Questions and answers on a nanobody against a YybH family protein

The target is a bacterial YybH family protein, possibly one domain of it: MTEVFQRGDVDAVLSHYTEDAAVAFEPGKPVSGAAALRAGFEAFAAVTPVFHYDRGHDVMISGDVAVHIAPWTMTGTAPGGTAITEQGLSVATLRRQPDTTWKIAVDNPYGDHLLTAME

The binder is a nanobody of 124 residues, and it starts as: QVQLVESGGGLVQAGGSLRLSCAASGRDFSPNYMGWFRQAPGKEREFVAAINAIFGSTYYADSVKGRFTISRDNAKNTVYLQMNSLKPEDTAVYYCAAKFFGFRGFKSENINYWGQGTQVTVSS

Predicted structure:
Amino acid sequence: MTEVFQRGDVDAVLSHYTEDAAVAFEPGKPVSGAAALRAGFEAFAAVTPVFHYDRGHDVMISGDVAVHIAPWTMTGTAPGGTAITEQGLSVATLRRQPDTTWKIAVDNPYGDHLLTAME
Amino acid sequence: QVQLVESGGGLVQAGGSLRLSCAASGRDFSPNYMGWFRQAPGKEREFVAAINAIFGSTYYADSVKGRFTISRDNAKNTVYLQMNSLKPEDTAVYYCAAKFFGFRGFKSENINYWGQGTQVTVSS
């Protein structure tokens, strides 16, 4: 799901989201709209992130709604070569489309933020 | 090479105001956050305020909420800290800081660049 991120193709990333999707790039502060989502994904892609989901995931489906939960770690590179790491808990809500594919409607990469308050 | 240069510090009486500036220089300056920490003598460096460079969200320590306002001028690569209703306990060296990566917030251990600091002294 995030391998497209590694290639830096933000247009391809956005194709996995519903038109009205909300993304919480900042914990607890979701944004919506193509321009805002693009800005967030482009900023994120600038450090060439590599995501790892070594601890697995849960998927829960009810009708046309699904919830995907996955702990993640990320490695990346700042300008000048400095190594960067980050981690989180992805909690995403997906909506089944008329063509039976699934797209992300609400994306929360920091689903654990209330447990790690004062981050 | 990125450099952060603070200005605007000084001596002010309690109840007064100061405006700090932090100008960033460098060709590849694209941090996710810019903001301010402060350190009083004998104390740990503490968070004051931050602004998200992408979305403009602002964050404040509880001790400064309602009195301090952070803002950013993208064209000048500069952030400002407007400090109103200053108290003697606001006396500290104020450091500009930048975090290049991540959206999980602005913490001292994840800061990539620090300024040299500017002294703010609030007399009673």

Where on the target does the nanobody sit? It covers a largely greasy patch. Small helix residues (Ala36, Ala39, Gly40, Ala43) lie beside Phe44 and Val47, with the strand residues Phe51, Trp72, Met74 and Ile84 close by. Charged and polar groups surround it, among them Glu26, Lys29, Glu86 and Tyr110. Residues are counted straight along each chain, not by an antibody scheme. Every structure and every binding outcome here is computed; none has been measured. Each variant is compared with the parent, the best design so far.

Does Asn52 to Val, together with Gly102 to Pro, give this binder better predicted affinity for the target than the parent has? Asn52, in CDR2, packs against the target's Glu26, and Gly102, in CDR3, only grazes Glu86 and Tyr110. No, the predicted affinity is poorer, and the parent stays. Val52 still packs against Glu26, and Pro102 makes only light contact with Phe25, Glu26, Pro27 and Tyr110. The binder's Tyr33 loses its hydrogen bond to Glu26, which may be part of the cost.

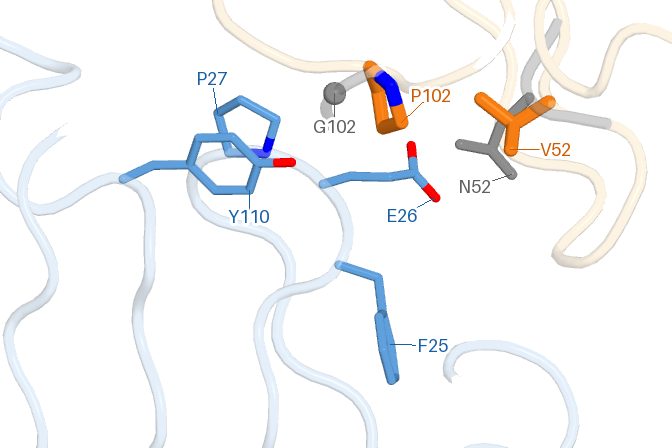
Asn52 to Val and Gly102 to Pro, old side chains gray and new ones orange, near the target's Phe25, Glu26, Pro27 and Tyr110 in blue, with the old binder laid onto the new pose. Throughout, dashed lines are the polar contacts of just the one model drawn; some don't hold up in repeat predictions, and the text doesn't count them.

Suppose Ile54 to Leu, Gly102 to Pro, Phe103 to Ile and Arg104 to Gly were all present. Would this binder be predicted to become a poorer one? Ile54 packs on Ala39 and Ala43. Phe103 packs on Phe25, Glu26, Phe44 and Tyr110, and its backbone hydrogen-bonds to Tyr110. Arg104 forms a salt bridge with Asp112 and hydrogen bonds to Thr116 and the backbone of Gln87. Yes, a much poorer one is predicted, and the parent stays. The model finds no interface it can trust, so there are no new contacts to read. Glycine has no side chain to replace arginine's charge, a likely contributor among four replacements.

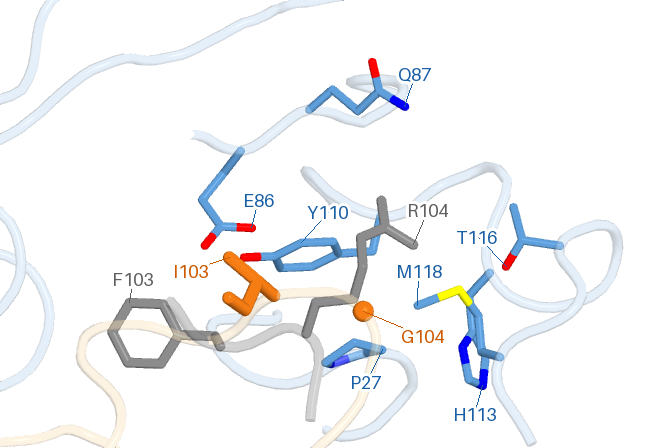
Phe103 to Ile and Arg104 to Gly, with the target's Pro27, Glu86, Gln87, Tyr110, His113, Thr116 and Met118.

Estimate whether Asn52 to Thr with Phe101 to Trp improves, impairs or maintains predicted binding. Asn52 packs on Glu26. Phe101, in CDR3, packs among Phe44, Val47, Met74, Ile84 and Glu86. The pair is predicted to impair binding, and the parent stays. Thr52 packs on Glu26 and gains a hydrogen bond to it, while Tyr33 loses its own. Trp101 packs only on Ala43 and Phe44. The larger tryptophan probably fits this pocket less well than phenylalanine.

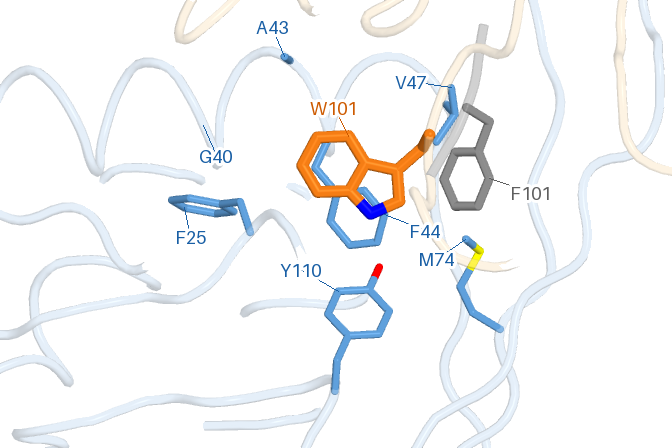
Phe101 to Trp, with the target's Phe25, Gly40, Ala43, Phe44, Val47, Met74 and Tyr110.

I'm deciding whether to order the variant with Tyr33 to Leu, Phe55 to Trp, Tyr59 to His and Phe103 to Trp. Is it predicted to be a better or a worse binder than the parent? Tyr33 and Tyr59 both hydrogen-bond to Glu26, and Tyr59 also packs on Lys29. Phe55, in CDR2, packs on Phe25, Val31, Ala36 and Gly40, and Phe103 sits as described above. Worse; binding is predicted to drop, and the parent stays. Leu33 merely brushes Glu26, Trp55 loses Ala36, and Trp103 loses Phe44. His59 keeps Glu26 and adds a hydrogen bond to Lys29. Leucine cannot hydrogen-bond through its side chain, so position 33 may account for some of the loss.

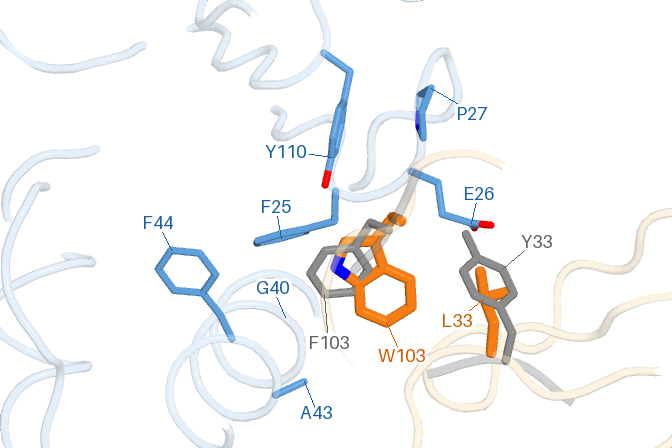
Tyr33 to Leu and Phe103 to Trp, with the target's Phe25, Glu26, Pro27, Gly40, Ala43, Phe44 and Tyr110.

With respect to the target, is the variant with Asp28 to Thr, Phe100 to Tyr, Phe106 to Arg and Asn112 to His predicted to be a tighter binder than the parent? Asp28, in CDR1, hardly meets Pro79, and Phe100 packs on Pro79. Phe106 and Asn112, also in CDR3, have no steady contact. Yes, tighter binding is predicted, and this variant becomes the parent. Tyr100 reaches Ala78 as well as Pro79, and His112 packs on Ile84. Arg106 packs on Glu119, with a hydrogen bond between the two backbones, while Thr28 touches nothing steadily. Arginine's positive charge plausibly suits Glu119, though the four replacements cannot be separated.

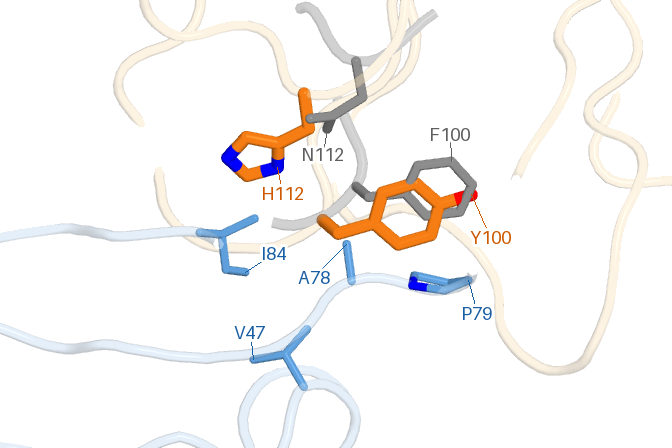
Phe100 to Tyr and Asn112 to His, with the target's Val47, Ala78, Pro79 and Ile84.

Does the set Phe55 to Leu, Tyr100 to Val, Gly105 to Thr and Lys107 to Arg give better predicted affinity than the parent has? Phe55 packs on Phe25, Val31, Ala36 and Gly40, and Tyr100 on Ala78 and Pro79. Gly105 shares a backbone hydrogen bond with Glu119, and Lys107 packs on that same residue. No, much poorer affinity is predicted, and the parent stays. No reliable interface emerges. Two aromatic rings are gone at once, which may matter in so greasy a site.

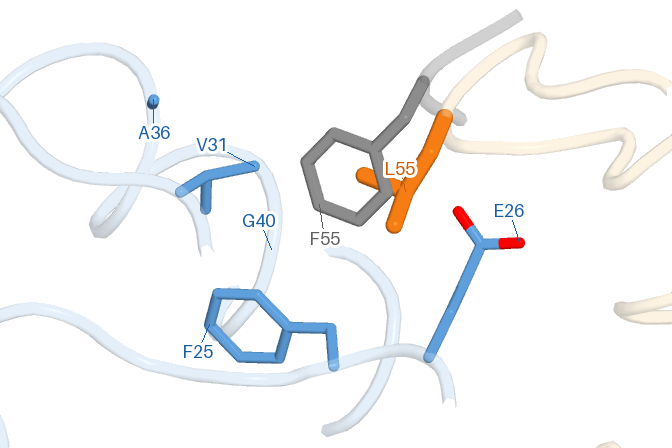
Phe55 to Leu, with the target's Phe25, Glu26, Val31, Ala36 and Gly40.

Suppose Lys99 to Asn and Lys107 to Arg were present. Would this binder be predicted to become a poorer one? Lys99, in CDR3, forms a salt bridge with Glu86, and Lys107 packs on Glu119. No, it is predicted to be about as good as before, though the parent stays. Neither new residue holds a steady contact, but Tyr100 now also packs on Val47 and Ile84. That extra packing may offset the lost charge pair.

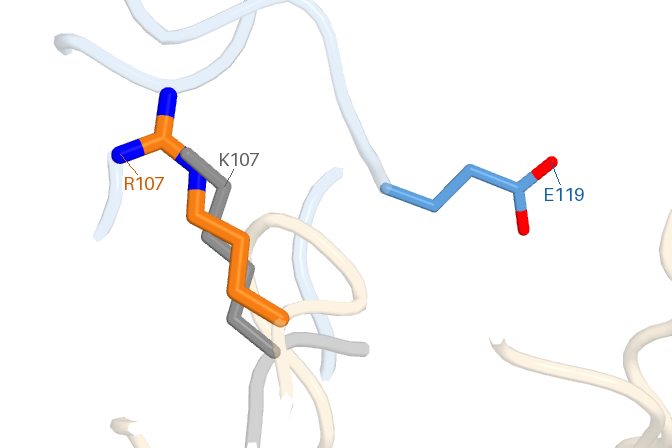
Lys107 to Arg, with the target's Glu119.

Estimate whether Gly102 to Pro, Arg106 to Thr and Asn110 to Ser together improve, impair or maintain predicted binding. Gly102 grazes Glu86 and Tyr110, Arg106 packs on Glu119 and shares a backbone hydrogen bond with it, and Asn110 barely meets Glu119. They are predicted to impair it, and the parent stays. Pro102 packs on Glu26, Pro27, Phe44 and Tyr110, but Thr106 leaves Glu119 for Thr116, and Ser110 only skims Thr85 and Glu86. Losing a positive charge beside Glu119 may outweigh the proline's new packing.

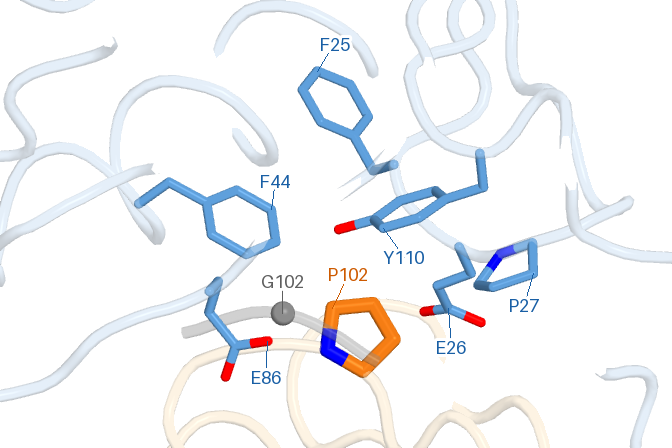
Gly102 to Pro, with the target's Phe25, Glu26, Pro27, Phe44, Glu86 and Tyr110.

I'm deciding whether to order the variant with Phe55 to Leu, Tyr100 to Met and His112 to Met. Is it predicted to be better or worse than the parent? Phe55 packs on Phe25, Val31, Ala36 and Gly40, Tyr100 on Ala78 and Pro79, and His112 on Ile84. Much worse; binding is predicted to fall sharply, and the parent stays. The model settles on no dependable interface. All three replacements remove an aromatic ring, a plausible reason, but their shares cannot be told apart.

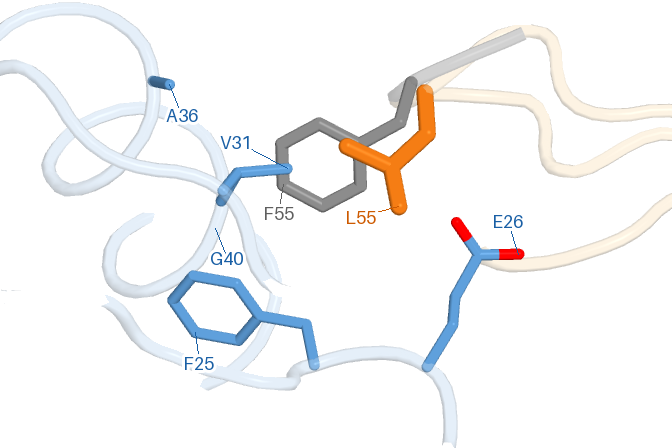
Phe55 to Leu, with the target's Phe25, Glu26, Val31, Ala36 and Gly40, the variant laid onto the earlier design's pose.

With respect to the target, is the variant with Asn32 to Phe, Tyr100 to Trp and Gly102 to Pro predicted to be a tighter binder than the parent? Asn32, in CDR1, lightly touches Ala43 and Phe44. Tyr100 packs on Ala78 and Pro79, and Gly102 grazes Glu86 and Tyr110. No, predicted binding is essentially unchanged, and the parent stays. Phe32 packs on Ala43, Trp100 adds Val47, and Pro102 packs on Phe44. Meanwhile Phe101 gives up Val47 and Phe51, so gains and losses may cancel.

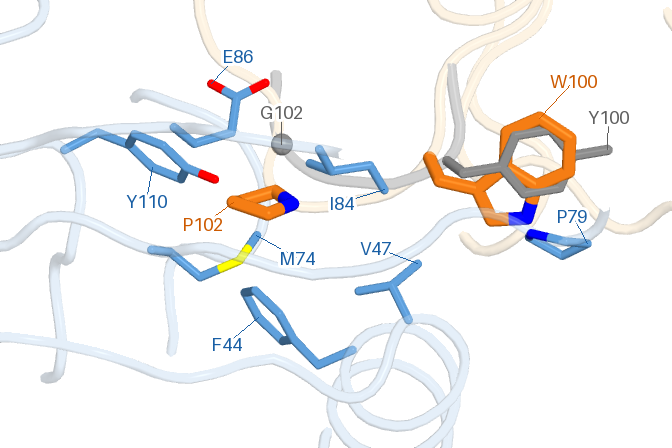
Tyr100 to Trp and Gly102 to Pro, with the target's Phe44, Val47, Met74, Pro79, Ile84, Glu86 and Tyr110.

Does combining Phe29 to Ala, Asn32 to Phe and Phe103 to Pro give better predicted affinity than the parent has? Phe29, in CDR1, packs on Ala46 and Pro79, while Asn32 only touches Ala43 and Phe44. Phe103 packs on Glu26, Pro27, Tyr110 and Met118, with backbone hydrogen bonds to Glu86 and Tyr110. Yes, much better affinity is predicted, and this variant becomes the parent. Phe32 packs on Phe25, Ala43 and Phe44; Pro103 packs on Pro27, Glu86 and Tyr110 without those hydrogen bonds; Ala29 makes only slight contact. The binder also loses salt bridges from Lys99 and Arg104. A greasy ring at 32 suits its nonpolar neighbors and may help, but no variant isolates it.

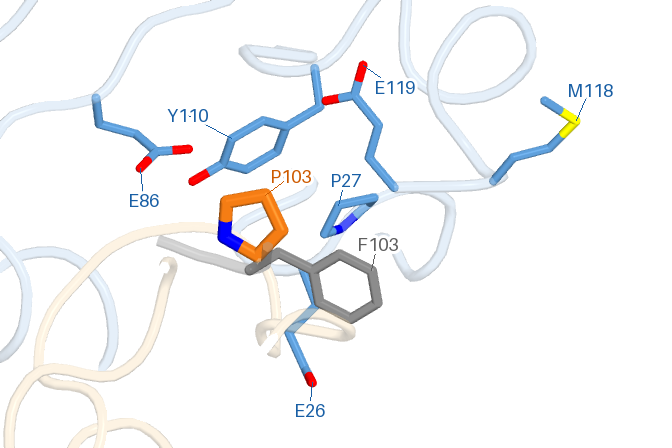
Phe103 to Pro, with the target's Glu26, Pro27, Glu86, Tyr110, Met118 and Glu119.

Suppose Tyr33 to Glu, Phe55 to Tyr and Tyr100 to Met were present. Would this binder be predicted to become a poorer one? Tyr33 packs on Glu26 and hydrogen-bonds to it, Phe55 packs on Phe25, Glu26, Val31, Ala36 and Gly40, and Tyr100 packs on Ala78 and Pro79. Yes, a much poorer one is predicted, and the parent stays. Tyr55 gains hydrogen bonds to the backbone of Ala36 and Gly40, and Met100 keeps both its neighbors. Glu33, however, puts a negative charge close to the target's Glu26, and that repulsion is a likely contributor.

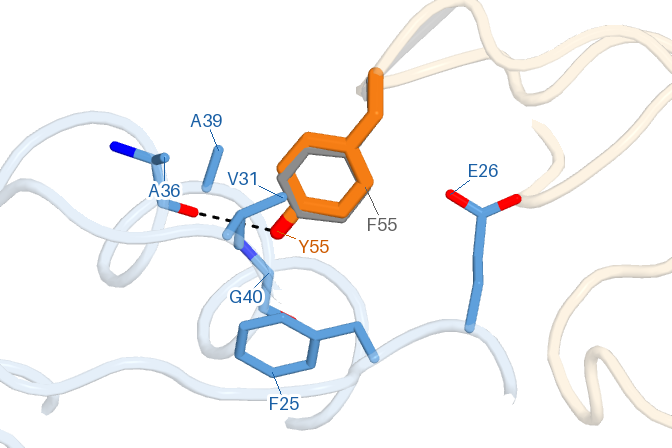
Phe55 to Tyr, with the target's Phe25, Glu26, Val31, Ala36, Ala39 and Gly40.

Estimate whether Ile54 to Val with Gly105 to Pro improves, impairs or maintains predicted binding. Ile54, in CDR2, packs on Ala39 and Ala43, and Gly105, in CDR3, now has no steady contact. The pair is predicted to improve binding, and this variant becomes the parent. Val54 keeps Ala39 but drops Ala43, and Pro105 touches nothing steadily. Some neighboring contacts disappear too, so the contacts do not explain the gain.

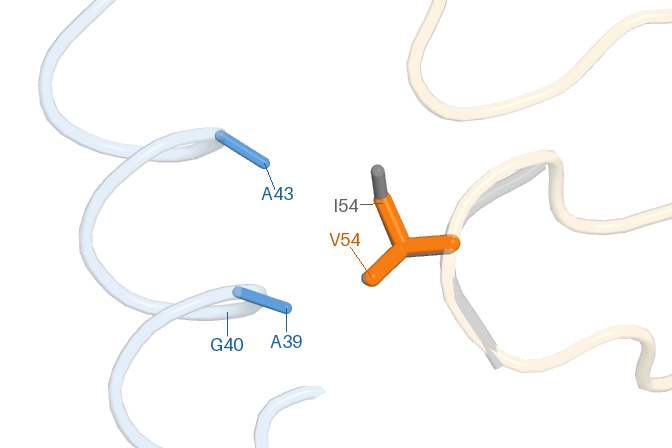
Ile54 to Val, with the target's Ala39, Gly40 and Ala43.

I'm deciding whether to order the variant with Val54 to Thr, Tyr100 to Gln and Tyr113 to Phe. Is it predicted to be better or worse than the parent? Val54 packs on Ala39, and Tyr100 on Ala78 and Pro79. Tyr113, in CDR3, packs on Ala78, Pro79 and Thr82, and hydrogen-bonds to Thr82 and to the backbone of Pro79, Gly81 and Thr82. Worse; binding is predicted to drop, and the parent stays. Thr54 keeps Ala39 and Gln100 adds Ile84, but Phe113 packs only on Ala78. Phenylalanine lacks the hydroxyl, so the lost hydrogen bonds probably count.

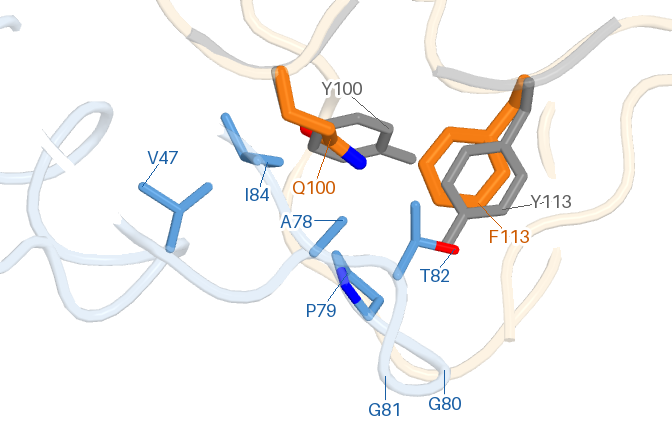
Tyr100 to Gln and Tyr113 to Phe, with the target's Val47, Ala78, Pro79, Gly80, Gly81, Thr82 and Ile84.

With respect to the target, is the variant with Tyr100 to His and Pro103 to Glu predicted to be a tighter binder than the parent? Tyr100 packs on Ala78 and Pro79, and Pro103 on Pro27 and Tyr110. No; weaker binding is predicted, and the parent stays. His100 adds Val47, and Glu103 keeps both of its neighbors, so the contacts alone show little reason. A negative charge in a region that already holds Glu26 and Glu86 may be unwelcome.

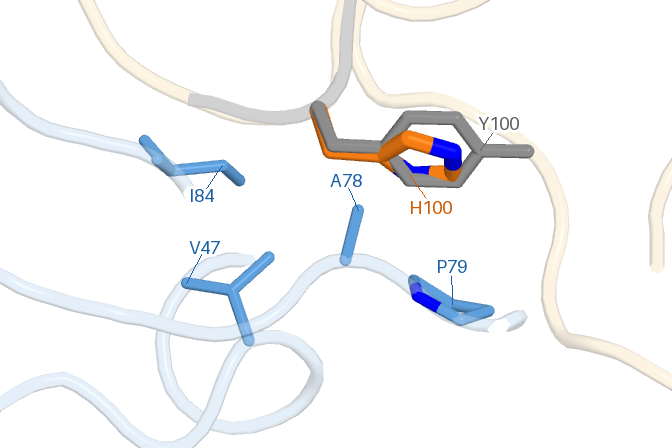
Tyr100 to His, with the target's Val47, Ala78, Pro79 and Ile84.

Does the trio Phe55 to Tyr, Gly102 to Leu and Tyr113 to Arg give better predicted affinity than the parent has? Phe55 packs on Phe25, Val31, Ala36 and Gly40, Gly102 grazes Glu86 and Tyr110, and Tyr113 has the packing and hydrogen bonds already described. No, much poorer affinity is predicted, and the parent stays. Tyr55 keeps its packing and adds hydrogen bonds to the backbone of Ala36 and Gly40, and Leu102 packs on Phe25, Phe44 and Tyr110. Arg113 has no steady contact, so losing everything Tyr113 did is the likeliest visible cost.

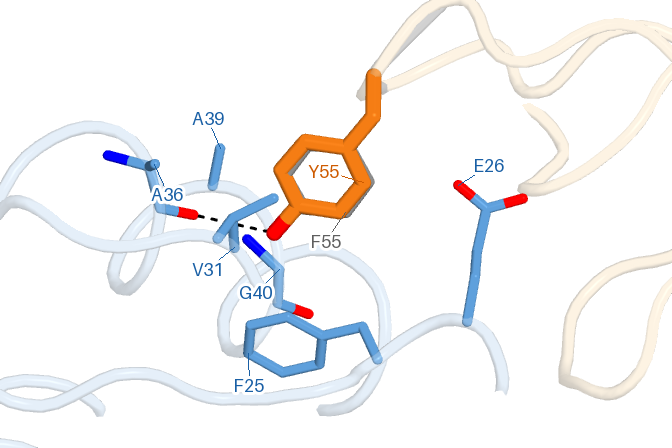
Phe55 to Tyr, with the target's Phe25, Glu26, Val31, Ala36, Ala39 and Gly40.

Suppose Ala29 to Phe, Tyr100 to Trp, Gly102 to Pro and His112 to Asp were present. Would this binder be predicted to become a poorer one? Ala29 barely meets Pro79, Tyr100 packs on Ala78 and Pro79, Gly102 grazes Glu86 and Tyr110, and His112 packs on Ile84. Yes, a much poorer one is predicted, and the parent stays. The whole pose shifts. Phe29 finds no steady contact, Trp100 trades Ala78 for Val47, Pro102 packs on Glu86, and Asp112 only skims Ala78 and Thr82. Phe101 also loses Phe51 and Trp72. A charged aspartate is a poor match for greasy Ile84, which may contribute.

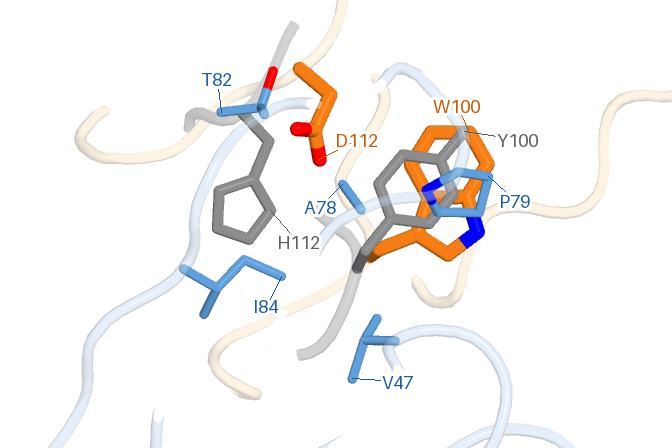
Tyr100 to Trp and His112 to Asp, with the target's Val47, Ala78, Pro79, Thr82 and Ile84.

Which design is best overall? It is the parent that gained Val54 and Pro105, and its predicted affinity is far better than that of the starting nanobody: QVQLVESGGGLVQAGGSLRLSCAASGRTASPFYMGWFRQAPGKEREFVAAINAVFGSTYYADSVKGRFTISRDNAKNTVYLQMNSLKPEDTAVYYCAAKYFGPRPRKSENIHYWGQGTQVTVSS

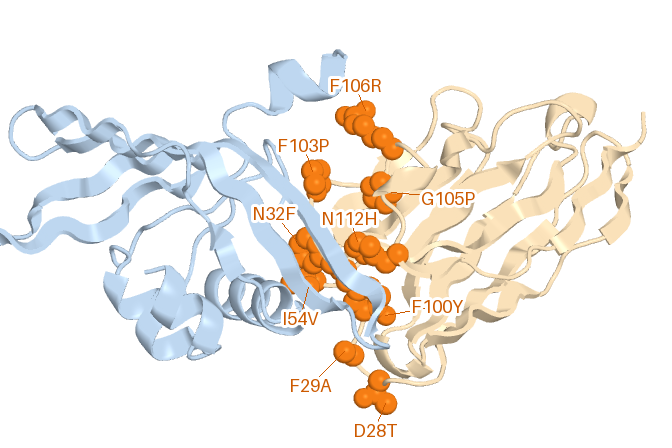
The whole final complex, target pale blue and binder pale orange, with the side chains that differ from the start shown as orange spheres.

What does this target want from a binder? The predictions favor a greasy core with polar anchoring at its edges. Phe101 fills the pocket formed by Phe44, Val47, Phe51, Trp72, Met74 and Ile84, and the one variant with tryptophan there is predicted to be weaker. Phe55 covers Phe25, Val31, Ala36 and Gly40; every variant replacing it, with Leu, Tyr or Trp, is predicted to be worse, always alongside other changes. Phe32 adds packing on Ala43 and Phe44.

At the edges, Tyr33, Ser57 and Tyr59 hydrogen-bond to Glu26, so position 33 should keep a hydrogen-bonding side chain and avoid negative charge. Tyr113 seems worth keeping for both its ring and its hydroxyl, since Phe and Arg each accompany a predicted loss. Tyr100 packs on Ala78 and Pro79. Trp there is tolerated in one combination but not in another, while Val, Met, Gln and His appear only in variants predicted to be weaker.

Some positions are less clear. Position 54 has a small greasy side chain in the best design, while Leu and Thr accompany predicted losses. Position 103 carries proline, and Ile, Trp and Glu all appear in variants predicted to be weaker. Proline at 102 never accompanies a gain, even when it adds contacts. The predictions therefore advise against judging a replacement by its new contacts alone, and against adding acidic side chains near Glu26 or Ile84. Because the replacements came in groups, these are leanings to test, not rules.